Sequence variants of a minibinder against RimI

The target was the archaeal ribosomal-protein-alanine acetyltransferase RimI.

Target sequence: MEIRIMRSEDEPKAYSLISESLDEYFAPQVITFFRMQWPAGQIVACDLFGNILCYLAGTKLPNGRVSIHLFATSAGNRGKGIGTMVLNRFKQAALMEGFTSIQLEVKEHNTRAMEFYKRNGFVPVEFLESFYNDGSSGVRMVCDLNDRRSFSAQT

Starting binder sequence: GVLELLEELLNALDDLDEGFEIYKEILELFDEGLVDVEVEGEEIFDLLTEIADRAGDRRAQRSLENFADFTDAQEVSYVVEYVFFFVILNI

Backbone model:
């Protein structure tokens, strides 16, 4: 298994993963958009056969912050620490470019995702009433990349 | 310039391929250093707000409220990219 920056040839399998893992429709151009705006912020885990096991799509924000927009692990590969490895690689990419924090939003009832992010250094910072287009509310979570635990976790 | 391209983008919110091509031209202007945010920044944010409102995207609208100050062209380009991502989700 390899954790690396996404390549153009990965786009179809990454799109298939996102389409199977999320309940929203996304146009294929969304993957191309992510690669164009920040190539180094697109992190994949792939197996020896070239299958995409996990994809994290990142973007840049003002004030030294980055955002996670898409993050999915294939159903047969969840619970194996792959998501954590991909997220740690993304933290490293953000730090190398001088960013100091990561933000994301999750739906308020997605307790599994919130527990995953909390274990990975994220804290809830804001309730986002009616944030999603379906009218559901969200929670913004932030990870401080200069936290001593983030520094210690590199060992 | 960038204001004219943002006005074109505002009129292309129902055509993903056209919107994406206009976005590429906007990105090139930022990359080439051809956007003067001290002169154009307020109008850029006014157009981004109008784009978010016409797309009807709560995430884009909420995000613009959080980016009140112009710091430099690179950071403004990040706001443009962030707003455009939510726009393409609604096309």
């Amino acid at each position: 298994m390899e954790i690396r920056i996404m390549r153009s040839e990965d786009e179809p399998k990454a799109y298939s993963l996102i389409s199977e893992s999320l309940d929203e429709y996304f146009a294929p151009q969304v993957i191309t958009f992510f690669r164009m705006q920040w190539p180094a912020g697109q992190i994949v885990a792939c197996d020896l056969f070239g299958n995409i096991l996990c994809y994290l799509a990142g973007t840049k924000l003002p004030n030294g912050r980055v955002s996670i927009h898409l993050f999915a692990t294939s159903a047969g590969n969840r619970g194996k620490g792959i998501g954590t490895m991909v997220l740690n690689r993304f933290k490293q990419a953000a730090l190398m470019e001088g960013f100091t924090s990561i933000q994301l939003e999750v739906k308020e009832h997605n307790t599994r995702a919130m527990e995953f992010y909390k274990r990975n250094g994220f804290v809830p910072v804001e309730f986002l009433e009616s944030f999603y287009n379906d009218g559901s509310s969200g929670v913004r979570m932030v990870c401080d990349l200069n936290d001593r635990r983030s520094f210690s976790a590199q060992t | 310039g960038v204001l004219e391209l943002l006005e074109e983008l505002l009129n292309a919110l129902d055509d993903l391929d056209e919107g994406f091509e206009i976005y590429k031209e906007i990105l090139e202007l930022f990359d080439e250093g051809l956007v003067d945010v001290e002169v154009e920044g307020e109008e850029i944010f006014d157009l981004l707000t109008e784009i978010a409102d016409r797309a009807g995207d709560r995430r884009a609208q909420r995000s613009l409220e959080n980016f009140a100050d112009f710091t430099d062209a690179q950071e403004v380009s990040y706001v443009v990219e962030y707003v455009f991502f939510f726009v393409i989700l609604n096309i």

All structures and binding outcomes described here were predicted by computation, and none was measured.

The first variant carried F85L, in binder helix 5, where Phe85 lay against the target's Val30, Phe33, Phe34 and His69. The edit was predicted to be helpful, and the variant became the current lead. Leu85 kept these partners except Val30, which binder Leu89 picked up. A smaller, aliphatic side chain may fit this largely aromatic patch more easily.

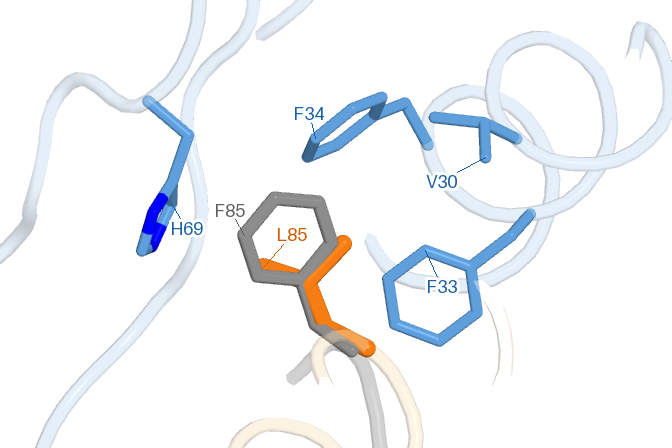
F85L with target Val30, Phe33, Phe34 and His69, showing the old side chain in gray, the new one in orange and target residues in blue. Here and below, any dashes link polar atoms that lie close in one sampled model; the text follows the consensus of the predictions, so the two can differ.

N66D+L85F changed Asn66, a helix 4 residue that grazed target Arg140, and Leu85, which touched target Phe33, Phe34 and His69. The pair was predicted to be harmless but no better, and was not kept. Asp66 formed a salt bridge with Arg140, Phe85 retained the leucine's partners, and binder Arg62 came near the like-charged Arg140. Gains and costs may have cancelled.

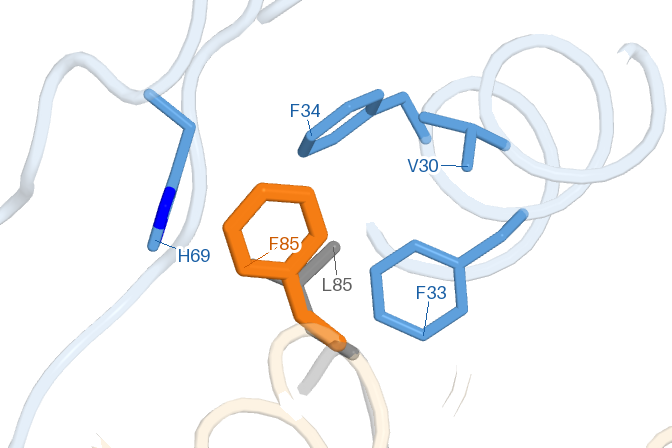
L85F beside target Val30, Phe33, Phe34 and His69.

Near the binder's C terminus, L89Y+N90L replaced Leu89, which rested on target Phe26 and Val30, and Asn90, which hydrogen-bonded to target Asn133. This variant came out behind the current lead in the prediction. Tyr89 only brushed Phe26, and Leu90 found no lasting partner. Either the reduced packing or the missing hydrogen bond could have been responsible.

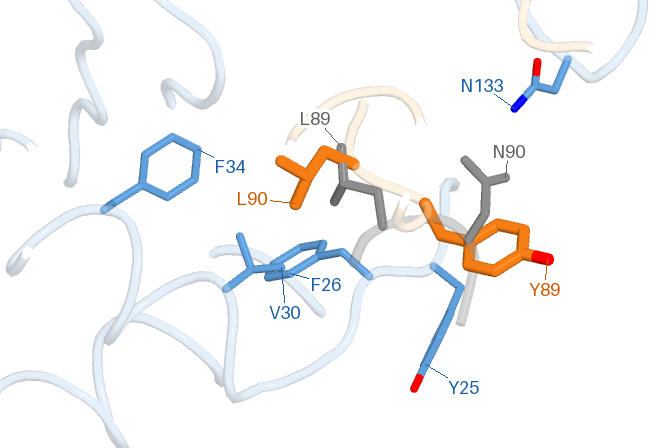
L89Y+N90L with target Tyr25, Phe26, Val30, Phe34 and Asn133.

R59S+F67Y altered helix 4, where Arg59 lay along target Phe131 and Tyr132 and Phe67 covered target Leu61 and Pro62. The variant was predicted to bind more weakly. Ser59 touched Phe131 and hydrogen-bonded to its backbone but did not reach Tyr132, while Tyr67 kept the phenylalanine's partners. Shortening residue 59 may have cost useful surface, although the two edits could not be separated.

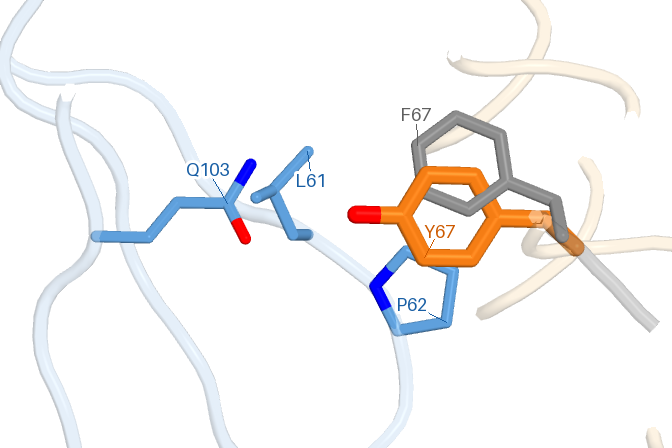
F67Y beside target Leu61, Pro62 and Gln103.

F67Y was then made alone, adding a hydroxyl to the ring that sat on target Leu61 and Pro62. It was computed to be unfavorable. Tyr67 held only Pro62, and binder Leu89 lost target Val30, although binder Glu81 gained a hydrogen bond to target Gln37. A polar group was probably awkward to accommodate beside this nonpolar patch.

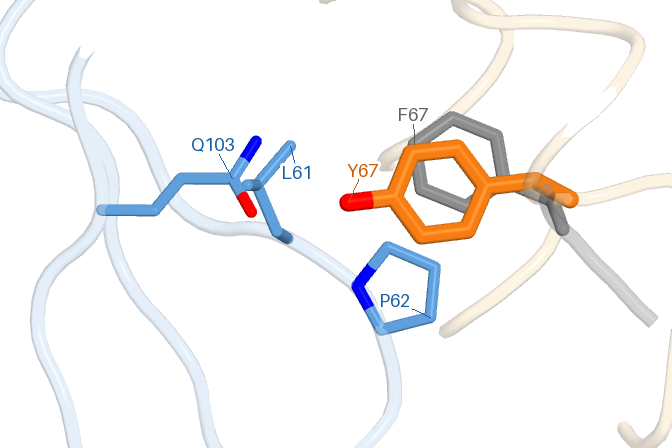
F67Y with Leu61, Pro62 and Gln103 of the target.

S63T added a methyl group to Ser63, a helix 4 residue in marginal contact with target Phe131 and Arg140. The edit was expected to reduce affinity. Thr63 made no persistent contact, and other contacts shifted in both directions. Branched threonine tends to suit helices poorly, but the contacts themselves gave no clear explanation.

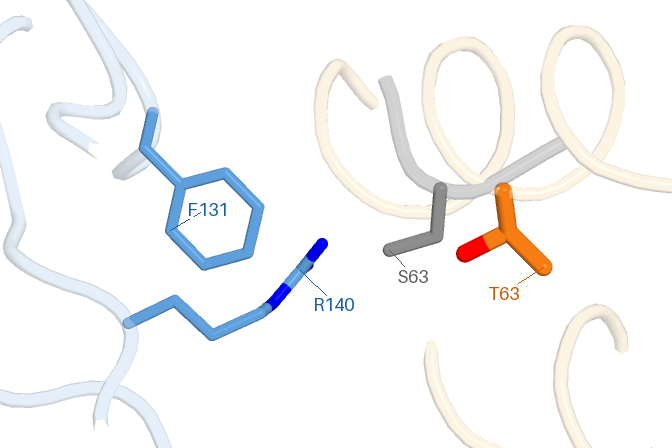
S63T near target Phe131 and Arg140.

Y78E+L85F changed two helix 5 residues: Tyr78, which lay across target Lys60, Leu61 and Pro62, and Leu85, which met target Phe33, Phe34 and His69. The variant came out far behind in the prediction. The binder could not be placed reliably on the target, so no new contacts could be assigned. Trading a well-packed ring for a charge plausibly removed an anchor, though Y78E was never examined alone.

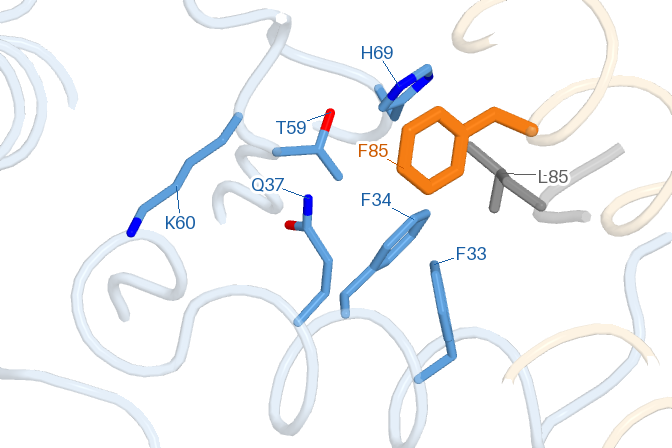
L85F with target Phe33, Phe34, Gln37, Thr59, Lys60 and His69.

N66E+F86R put charges at two lightly engaged positions, Asn66 near target Arg140 and Phe86 near target His69. The variant was predicted to bind far more tightly and became the current lead, with Leu85 retained. Glu66 formed a salt bridge with Arg140, despite lying close to the like-charged target Glu126, and Arg86 formed one with target Glu105. Complementary charges probably turned glancing contacts into useful ones, but each edit's share was unresolved.

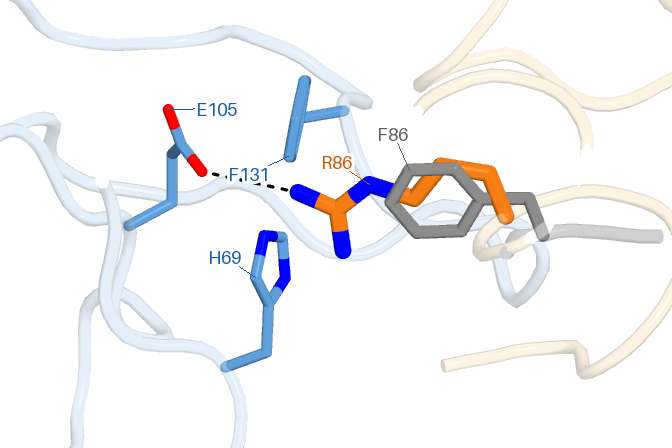
F86R with target His69, Glu105 and Phe131.

F70V+L85F altered the loop residue Phe70, which had no stable target contact in the current lead, and Leu85, still against target Phe33, Phe34 and His69. The combination was predicted to be harmful. Val70 reached target Pro62 and Phe85 kept the same neighbors, but binder Arg86 lost its bridge to target Glu105 and binder Tyr82 left target Leu61. These losses may have outweighed the added loop contact.

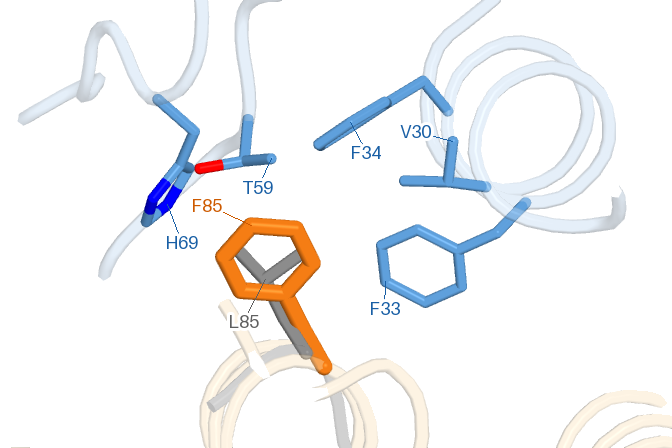
L85F among target Val30, Phe33, Phe34, Thr59 and His69.

Y82I+F84I replaced two rings on helix 5, Tyr82 against target Leu61 and Phe84 against target Phe33. This variant came out ahead in the prediction and was carried forward as the current lead. Ile84 stayed on Phe33, whereas Ile82 had no consistent partner and binder Phe67 gained contact with Leu61. Smaller side chains may have let neighboring residues settle better, though the contacts explained the gain only in part.

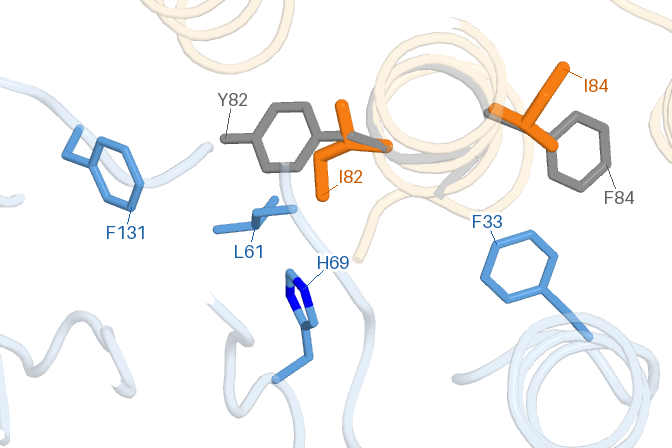
Y82I+F84I with target Phe33, Leu61, His69 and Phe131.

L85F was next made by itself, at the leucine lodged against target Phe33, Phe34 and His69. Weaker binding was predicted. Phe85 touched the same residues, but the bridge from binder Arg86 to target Glu105 disappeared, as did contact between binder Arg62 and target Leu128. Since leucine had also been favored before Arg86 was present, the lost bridge was probably one symptom of a poorer fit for the larger ring.

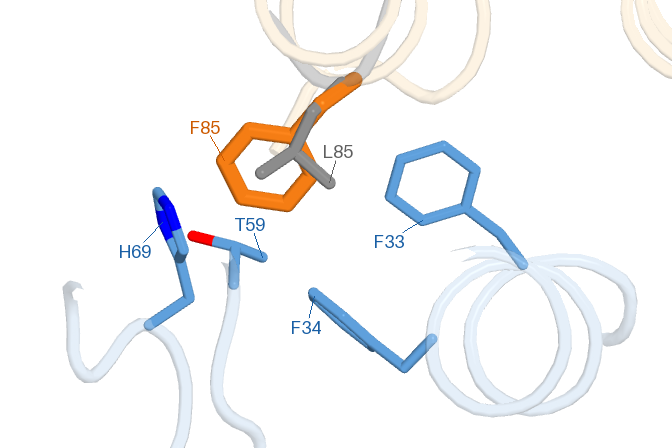
L85F against target Phe33, Phe34, Thr59 and His69.

F67Y+L85F enlarged both Phe67, on target Leu61 and Pro62, and Leu85, on target Phe33, Phe34 and His69. Together the edits were computed to be unfavorable. Both new rings preserved those contacts, yet binder Arg62 and Arg86 again parted from target Leu128 and Glu105, respectively. The losses matched those of L85F alone, suggesting the same disturbance.

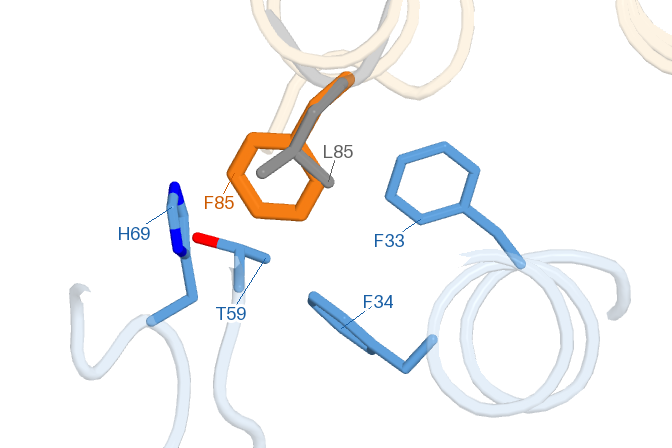
L85F with Phe33, Phe34, Thr59 and His69 of the target.

In F67Y+E81Q, the residues replaced were Phe67, over target Leu61 and Pro62, and Glu81 of helix 5, alongside target Phe33 and Gln37. The pair was expected to reduce affinity. Tyr67 kept its partners, but Gln81 only skimmed Phe33 and Gln37. Binder Leu16, Ile84 and Arg86 lost target Ala27, Phe33 and Glu105, respectively, which suggested a broader loosening of the interface.

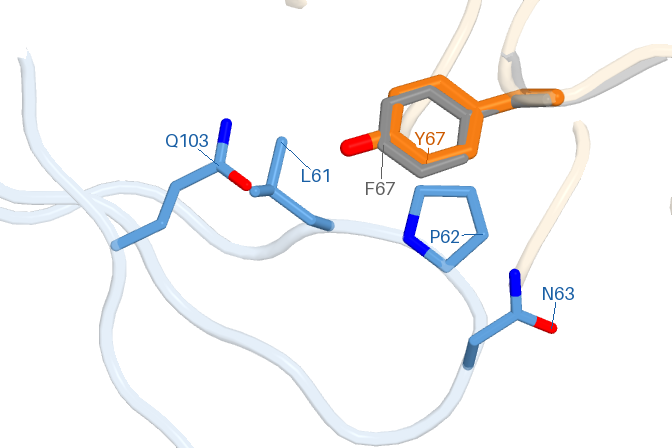
F67Y near target Leu61, Pro62, Asn63 and Gln103.

F70V+I82Y changed Phe70 and Ile82, neither of which touched the target consistently. In the prediction, the variant came out behind the current lead. Val70 met target Pro62 and Tyr82 met target Leu61 and His69, while binder Leu27 lost target Met36. Added contacts thus did not ensure a better result, and the cause remained unclear.

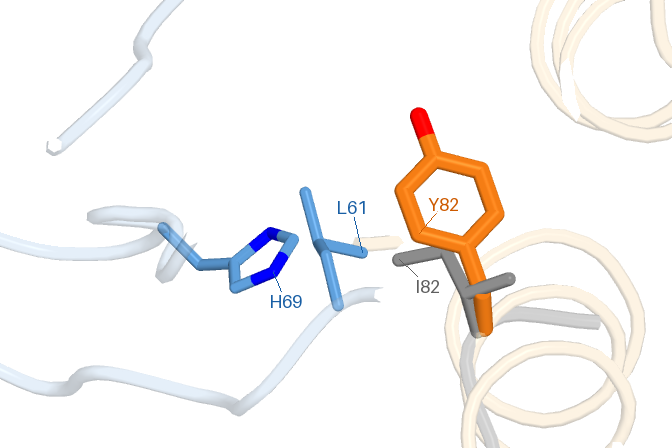
I82Y beside target Leu61 and His69.

E81Q+L85F edited two residues that shared target Phe33, with Glu81 also touching target Gln37 and Leu85 also touching target Phe34 and His69. The variant was predicted to bind much more weakly. Gln81 made only faint contact, and Phe85 lost Phe34. Binder Leu27, Ile84 and Arg86 also separated from target Met36, Phe33 and Glu105, respectively. Two changes one turn apart may have unsettled the seating of helix 5.

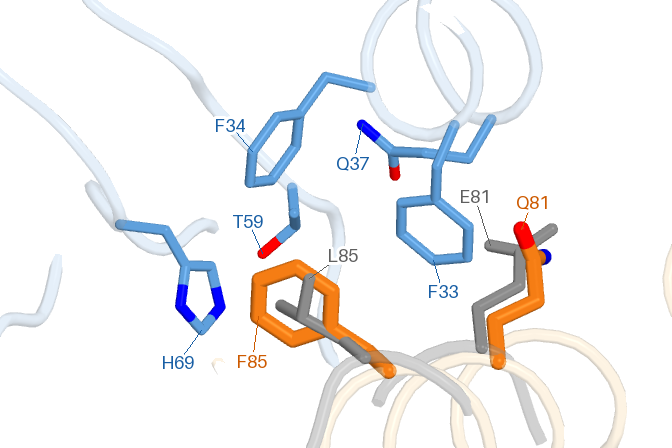
E81Q+L85F with target Phe33, Phe34, Gln37, Thr59 and His69.

E81Q alone removed the charge from the glutamate lying against target Phe33 and Gln37. It was predicted to be harmless, with no clear gain, and the current lead stood. Gln81 again touched these residues only lightly, while binder Ile82 gained target Thr59. The glutamate therefore seemed dispensable with leucine at position 85, although its replacement appeared to compound the cost of phenylalanine there.

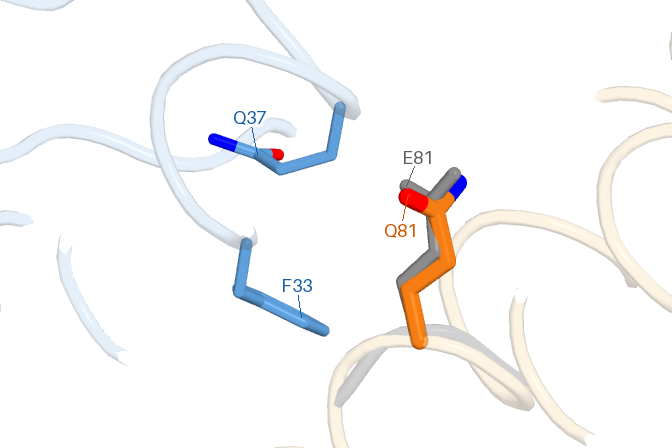
E81Q next to target Phe33 and Gln37.

R59K exchanged one positive side chain for another where Arg59 leaned on target Phe131. The edit was predicted to be harmful. Lys59 contacted both Phe131 and target Tyr132, but binder Arg86 lost its bridge to target Glu105. Arginine's flat guanidinium group may suit the aromatic surface better, though the local contacts did not account for the result.

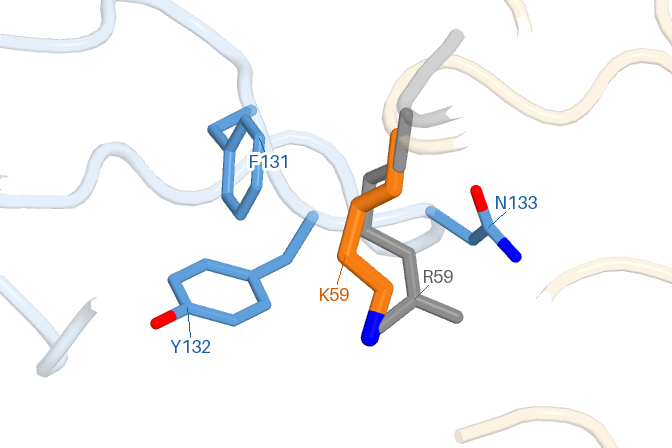
R59K with target Phe131, Tyr132 and Asn133.

F67Y+I82Y placed tyrosines at Phe67, which contacted target Leu61 and Pro62, and at Ile82, which had no regular partner. The combination was computed to be strongly unfavorable. Tyr67 kept its packing and hydrogen-bonded to target Gln103, while Tyr82 touched target Leu61 and His69. Crowding of two rings around Leu61 was a possible cause, but no lost contact explained so large a decline.

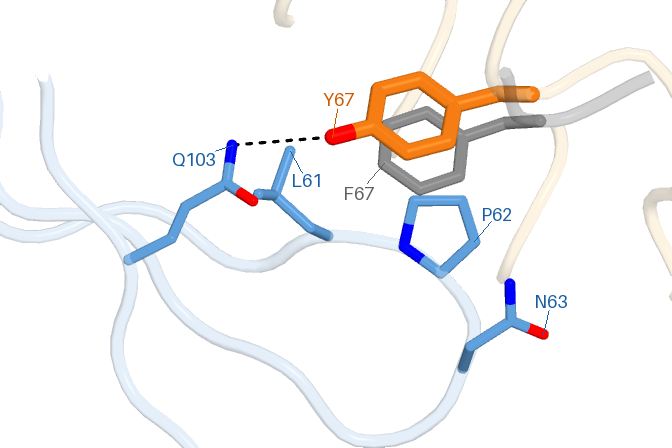
F67Y among target Leu61, Pro62, Asn63 and Gln103.

The best design overall carried N66E+Y82I+F84I+F85L+F86R. It was predicted to bind far more tightly than the starting design, and its interface was modelled with confidence.

Final binder sequence: GVLELLEELLNALDDLDEGFEIYKEILELFDEGLVDVEVEGEEIFDLLTEIADRAGDRRAQRSLEEFADFTDAQEVSYVVEIVILRVILNI

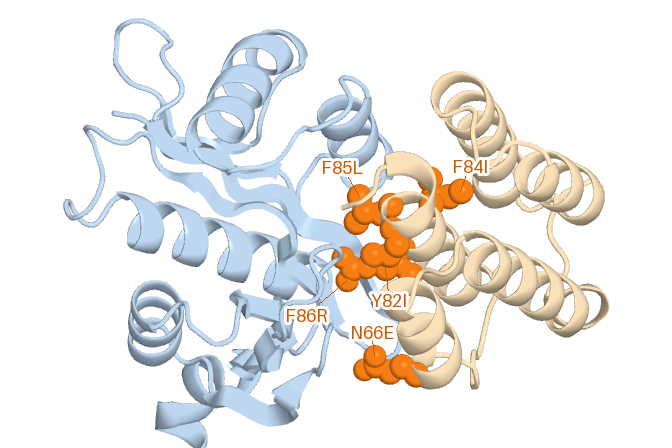
The whole final complex, with the target in pale blue, the binder in pale orange and side chains that differ from the start as orange spheres.

Taken together, the predictions favored a binder that covered two nonpolar patches and paired with nearby charges. On the target helix bearing Val30, Phe33, Phe34 and Met36, contact came from binder Phe20, Tyr23 and Leu27, which were never varied, and from aliphatic residues at positions 84, 85 and 89. Leucine was preferred to phenylalanine at 85, and isoleucines at 82 and 84 were jointly preferred to rings. The patch around target Leu61 and Pro62 was served by binder Phe67, Tyr78 and Val79, with a hydroxyl-free ring favored at 67.

Among polar binder residues, the predictions favored the combination of Glu66 facing target Arg140 and Arg86 facing target Glu105, along with arginine at 59 against target Phe131. The best design also retained the salt bridge from binder Arg62 to target Glu126 and the hydrogen bond from binder Asn90 to target Asn133. The binder residues disfavored on their own were Lys59, Thr63, Tyr67 and Phe85. The predictions also argued against L89Y+N90L and F70V+I82Y, and most strongly against Y78E+L85F, E81Q+L85F and F67Y+I82Y.